The target was YtfP, a gamma-glutamylcyclotransferase family protein from Escherichia coli: MRIFVYGSLRHKQGNSHWMTNAQLLGDFSIDNYQLYSLGHYPGAVPGNGTVHGEVYRIDNATLAELDALRTRGGEYARQLIQTPYGSAWMYVYQRPVDGLKLIESGDWLDRDK

The starting minibinder was: SEEEEEEERIVREALRELRRMLMRENGMSEEEAEEIMEPLRARLEGLSYREKISVIIAWFLPYSSR

Backbone model:
């Protein structure tokens, strides 16, 4: 299973030895999404922009836990996207973004600009 | 056994790494990070080592992508 991630630790998680069940496949940027700050974490919604992230291969148990965690209360919904590494799941923010800070670069690591 | 002790040590290290990430990279206070960490520790109770690692990865990745 593959997942597209666009948050804080994208570039900072190298070889943590306990993460043997998650493999970085590479960088990817998805068009037609905009990135907003939710405070401590990001939310991507459909829009006229680009969101930068990474694609990981994960096991089925991790995907099941992710799905339960991220879709709780309808805050995110998972959507299948196409990447150079194959299809991947993306968690798309479902709540209104009115009043939230747009991250114009589309890169969460640049959110403090 | 020595294997079980090593597995417990690895789980503790993974949890410390997640907590540190929440505070250093996501800008959470100690109290805010604990609001994430407490339910995670409860979620892990009774799980096997491999299940614990999969769950921790699942919680780690969303905070990098939430």
């Amino acid at each position: 299973m593959r997942i597209f991630v666009y948050g804080s630790l994208r570039h900072k998680q190298g070889n943590s030895h306990w993460m043997t069940n998650a493999q970085l496949l590479g960088d990817f940027s998805i068009d037609n999404y905009q990135l907003y700050s939710l405070g401590h974490y990001p939310g991507a919604v459909p829009g006229n922009g680009t969101v930068h992230g990474e694609v990981y291969r994960i096991d089925n148990a991790t995907l099941a836990e992710l799905d339960a965690l991220r879709t709780r209360g309808g805050e995110y919904a998972r959507q299948l996207i196409q990447t150079p590494y194959g299809s991947a799941w993306m968690y798309v923010y479902q709540r209104p973004v009115d009043g939230l800070k747009l991250i114009e670069s589309g890169d969460w690591l640049d959110r403090d600009k | 056994s020595e294997e079980e002790e090593e597995e417990e040590r690895i789980v503790r290290e993974a949890l410390r790494e997640l907590r540190r990430m929440l505070m250093r990279e996501n800008g959470m206070s100690e109290e805010e990070a604990e609001e994430i960490m407490e339910p995670l520790r409860a979620r892990l109770e009774g799980l096997s080592y491999r299940e614990k690692i999969s769950v921790i990865i699942a919680w780690f990745l969303p905070y990098s992508s939430r």

The structures and binding effects that follow, however plausible, were computed rather than measured.

The predicted effect of the first mutation, L61F, on binding was strongly detrimental. Leu61, in the binder's third helix, had rested against target Val5, and with phenylalanine there the binder could not be placed reliably. Perhaps the ring was too bulky for its surroundings. The starting design remained the parent.

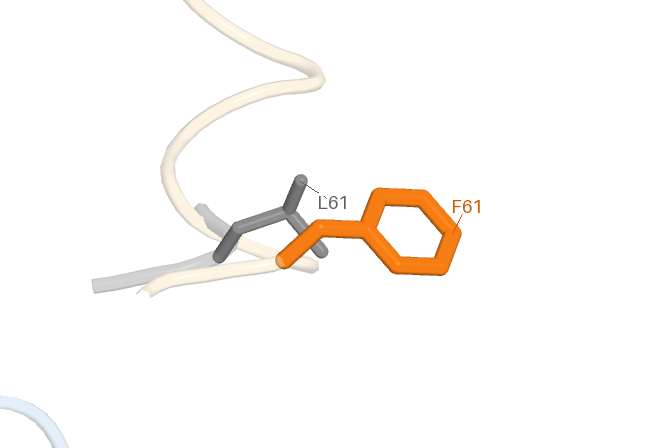
L61F, with the old binder laid onto the new pose, old side chain gray and new orange; target residues, elsewhere blue, are too distant to appear. Only one of the repeated predictions is pictured each time, with dashes for its possible hydrogen bonds; the description keeps to bonds found in a majority of the models.

From what the model said, Y63F likely had little effect on binding. Tyr63, also in helix 3, had touched target Tyr41. Without its hydroxyl, the ring also reached target Tyr6, Gly7, Pro42 and Tyr76, but binder Ser64 lost its hold on target Ser8 and Leu9. Gains and losses may have cancelled, and the mutation was not kept.

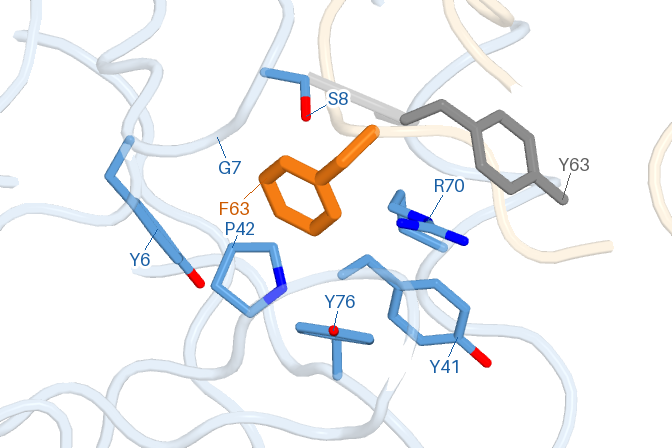
Y63F among target Tyr6, Gly7, Tyr41, Pro42 and Tyr76.

With F60M+L61F+S65A installed, the design was predicted to be a superior binder, and it became the parent. Met60 kept the old ring's contacts with target Leu9 and Trp18 but gave up Gln13 and Met19. Phe61 reached beyond target Val5 into a hydrophobic pocket including Ile3, Ala22, Tyr56 and Ile58. Ala65, like the serine, only grazed the target. Since L61F alone had failed, a companion mutation, perhaps the flexible methionine, probably helped the ring fit.

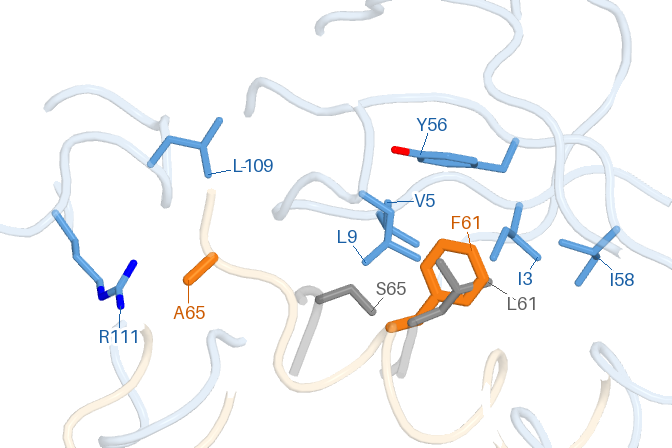
L61F and S65A with target Ile3, Val5, Leu9, Tyr56, Ile58, Leu109 and Arg111.

After Y63F was made in this new parent, the predicted affinity was far lower. Binder Tyr63 had still leaned on target Tyr41, but the variant had no dependable binding mode. Notice that the same mutation had been harmless earlier: its cost depended on the surrounding sequence.

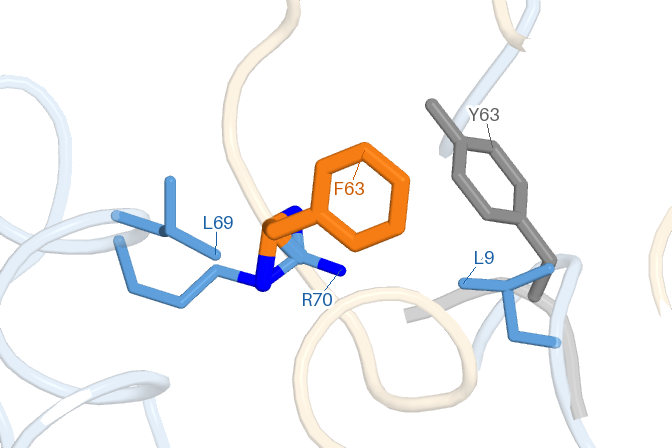
Y63F near target Leu9, Leu69 and Arg70, with the old binder laid onto the new pose.

Introduced into the parent, E25H+Y63D+R66L produced a large loss in computed binding. Glu25 in helix 1 and Arg66 at the binder's tail had hardly met the target, whereas Tyr63 had packed against target Tyr41. Trading that ring for a short carboxylate was a plausible cause, though the uncertain complex could not separate the mutations.

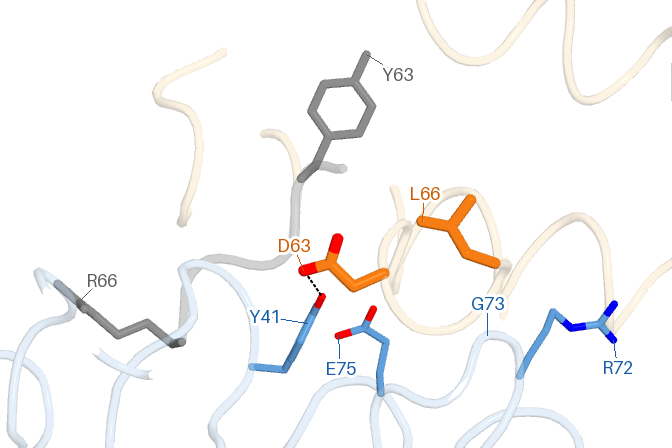
R66L and Y63D near target Tyr41, Arg72 and Glu75, with the old binder laid onto the new pose.

The modelled effect of R50N was neutral, so the parent stayed. In helix 3, Arg50 had only brushed target Asn21, while the shorter asparagine hydrogen-bonded to it. Such bonds may gain little when they merely replace bonds to water.

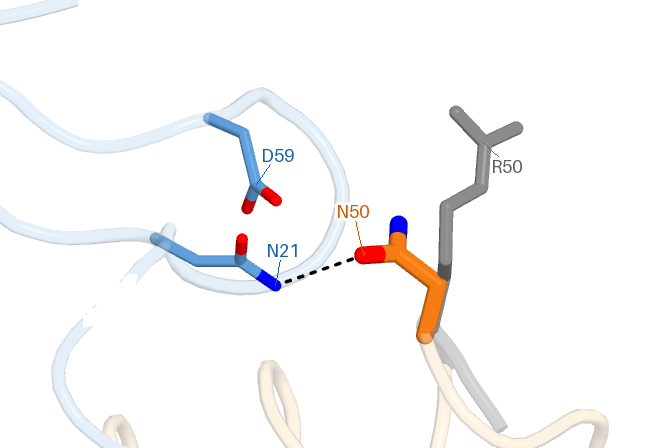
R50N beside target Asn21 and Asp59.

According to the model, Y63V likely diminished binding severely. Valine replaced the ring that had lain against target Tyr41, and no convincing complex emerged. A short, branched side chain may have lacked the reach, or suited the helix poorly.

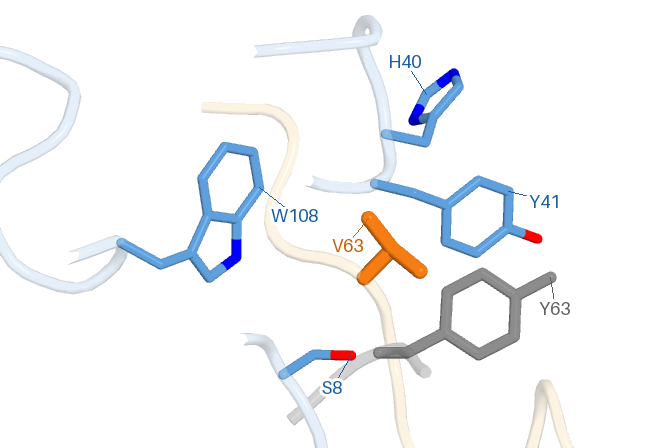
Y63V with target Ser8, His40, Tyr41 and Trp108.

Carrying E13Y+R20Y+R43N, the design was expected to be a far inferior binder. In the parent, Glu13 had hydrogen-bonded to target His17, Arg20 had sat near the like charge of target Lys12, and Arg43 in helix 2 had formed a salt bridge with target Glu65. Losing those polar partnerships may have outweighed any relief of repulsion, but the variant's placement was too doubtful to tell.

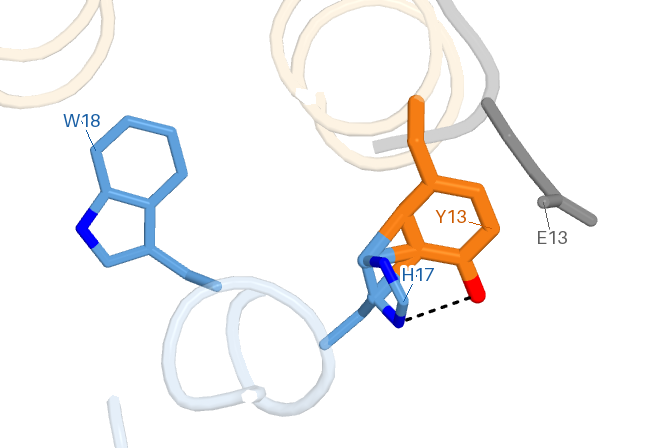
E13Y beside target His17 and Trp18.

After P62W, the computed affinity was higher, and this variant became the parent. Pro62 in helix 3 had touched target Leu66 and Arg70. Tryptophan kept both and extended to target Leu69, Tyr76 and Tyr91. The broad indole presumably covered nonpolar surface that proline could not reach, and removing proline may also have steadied the helix.

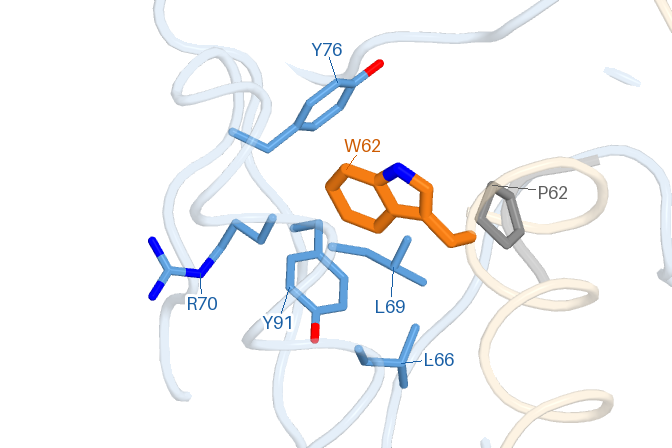
P62W among target Leu66, Leu69, Arg70, Tyr76 and Tyr91.

Placed in that parent, M60I produced no net change in predicted binding and was set aside. Binder Met60 had by then spanned target Leu9, Trp18 and Met19, while isoleucine reached only Trp18. The contacts did not explain why this shrinkage cost so little.

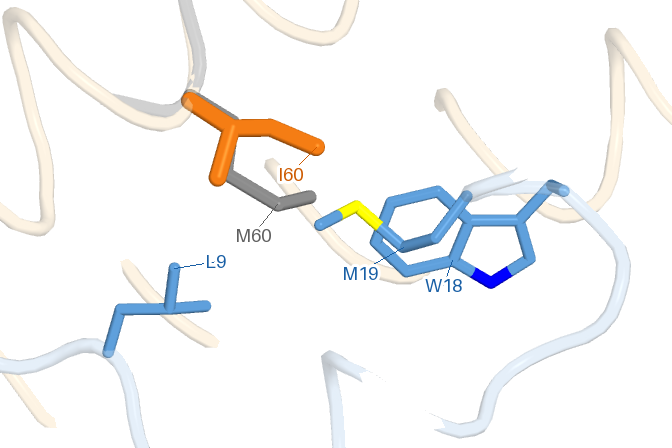
M60I with target Leu9, Trp18 and Met19.

The computed effect of E25Y+M60F+R66Q was very unfavorable. Binder Tyr25 kept a backbone hydrogen bond to target Arg111, and Phe60 still met target Leu9 and Trp18. Binder Arg66, well engaged in this parent, had hydrogen-bonded to target Tyr76 and the Tyr6 backbone and packed against Tyr41 and Tyr76; glutamine retained only the Tyr76 packing. Either the loosened tail or the adjacent phenylalanines at binder positions 60 and 61, as in the first variant, could have contributed.

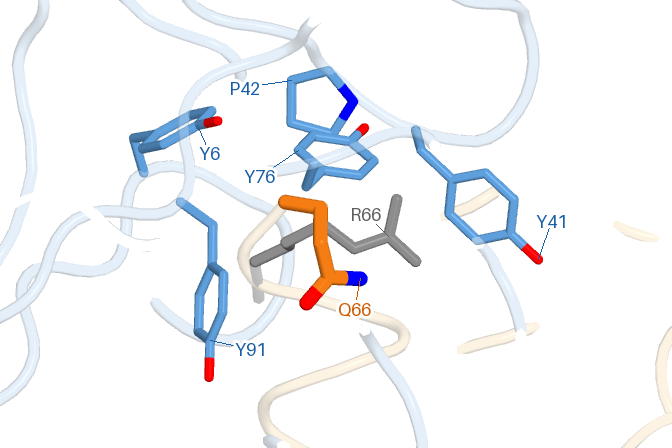
R66Q with target Tyr6, Tyr41, Pro42, Tyr76 and Tyr91.

The model suggested that S64T enhanced binding slightly, and it was carried forward. Near the end of helix 3, threonine kept serine's backbone hydrogen bonds to target Ser8 but lost the one to Leu9, while binder Met60 picked up target Gln13. These shifts offered no clear reason for the small gain.

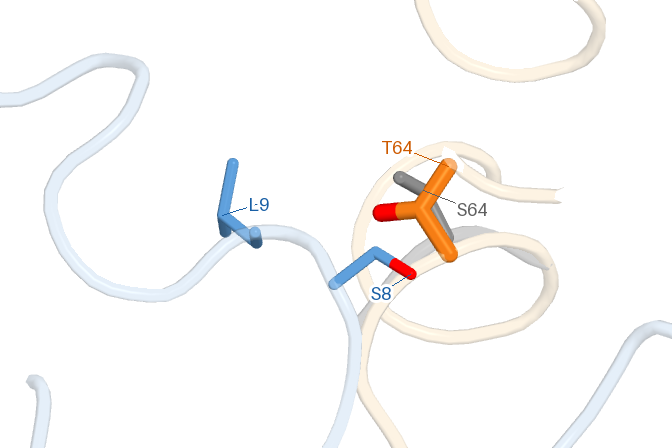
S64T beside target Ser8 and Leu9.

With M21Y installed, the design was modelled as a roughly equivalent binder, and the parent was retained. Met21 in helix 1 had lain against target Leu9 and Gln13; tyrosine kept Leu9 and exchanged Gln13 for Ser8. The position apparently had room for a ring without rewarding it.

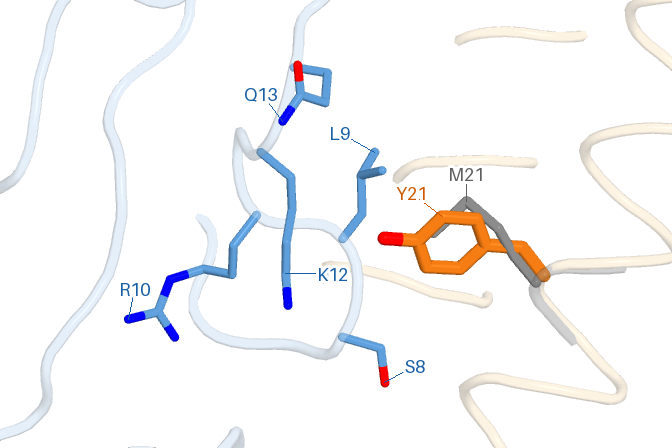
M21Y with target Ser8, Leu9, Lys12 and Gln13.

After A14I, the expected affinity was lower. Both side chains touched target Trp18 from helix 1, but with isoleucine, binder Ile10 left that ring and binder Glu17 lost its hydrogen bonds to target Ser16 and Trp18. The extra bulk probably disturbed a close fit, and alanine stayed.

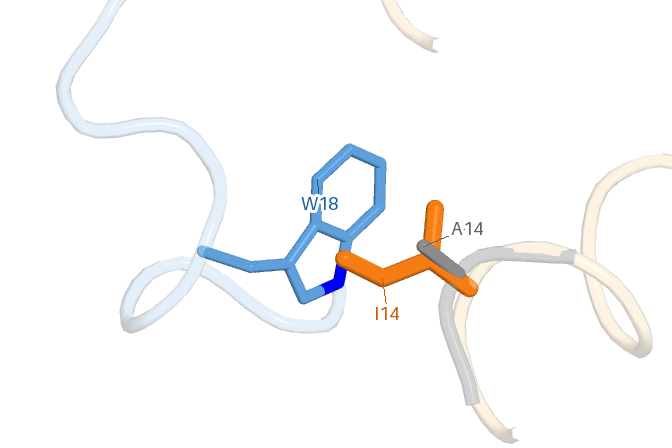
A14I beside target Trp18.

Added to the parent, A14G+E17N+W62F produced a steep drop in predicted binding. Binder Gly14 scarcely reached target Trp18, and Asn17 lacked glutamate's hydrogen bonds to target Ser16 and Trp18. Binder Phe62 held target Leu69 and Arg70 but let go of Leu66, Tyr76 and Tyr91. Each smaller residue gave something up, so none could take the blame alone.

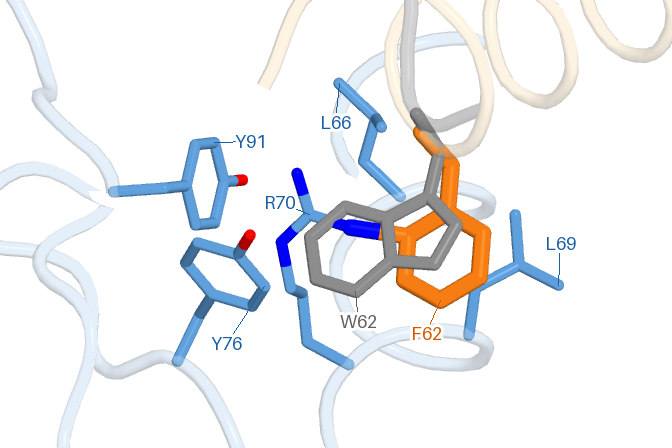
W62F among target Leu66, Leu69, Arg70, Tyr76 and Tyr91.

The effect of E17G+Y63F+R66Q on modelled binding was strongly detrimental. Binder Gly17 made no lasting contact where glutamate had bridged target Ser16 and Trp18. Phe63 kept target Tyr41 but lost Leu69, and Gln66 kept the backbone bond to target Tyr6 but lost the hydrogen bond to Tyr76. These losses may have added up, with glycine perhaps also weakening helix 1.

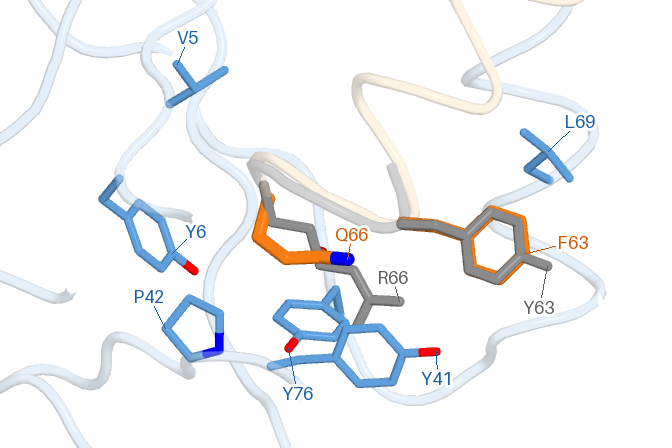
R66Q and Y63F with target Tyr6, Tyr41, Pro42, Leu69 and Tyr76.

From what the model said, E17N+N26H+W59L likely reduced binding greatly. Each replaced residue had made hydrogen bonds: Glu17 to target Ser16 and Trp18, Asn26 to target Ser8 and His40, and Trp59 to target Glu65. The variant gave no trustworthy structure, so which mutation mattered most remained open.

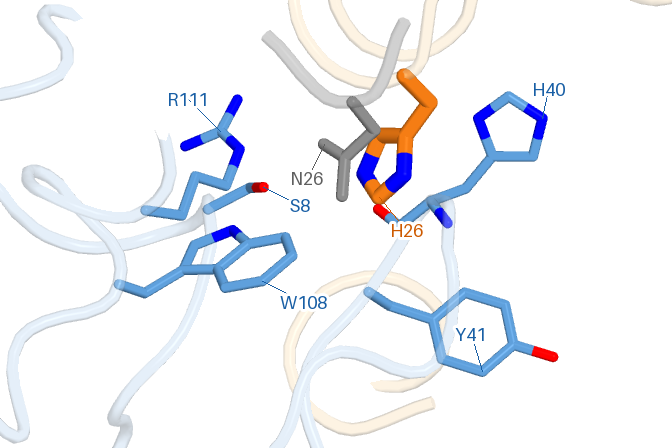
N26H with target Ser8, His40, Tyr41, Trp108 and Arg111.

The best design overall, predicted to bind far better than the start, carried F60M+L61F+P62W+S64T+S65A: SEEEEEEERIVREALRELRRMLMRENGMSEEEAEEIMEPLRARLEGLSYREKISVIIAWMFWYTAR

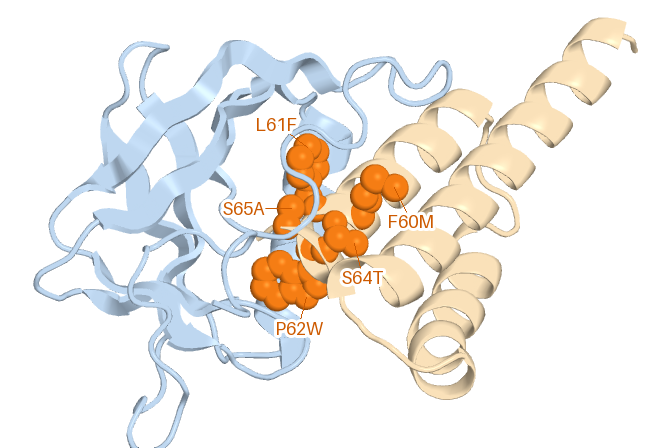
The final complex, target pale blue and binder pale orange, with side chains that differ from the start as orange spheres.

So what did this target want? The predictions favored large aromatics on helix 3: Phe61 in the pocket around target Val5 and Tyr56, Trp62 across target Leu69, Tyr76 and Tyr91, and Tyr63 against target Tyr41. Phe61 fared well only alongside Ala65 and an aliphatic residue, methionine or isoleucine, at binder position 60. Beyond the rings, binder Thr64, Ala65 and Arg66 paired their backbone with the target loop from Tyr6 to Ser8. On helix 1, the favored arrangement was a small Ala14 against target Trp18, with Glu17 long enough to hydrogen-bond to target Ser16 and Trp18.

The predictions argued against bulk at binder position 14, phenylalanines at both 60 and 61, and replacing Tyr63 once the pocket was filled. Shortening binder Glu17 or Arg66 also looked risky, although those mutations were only ever tried in combination.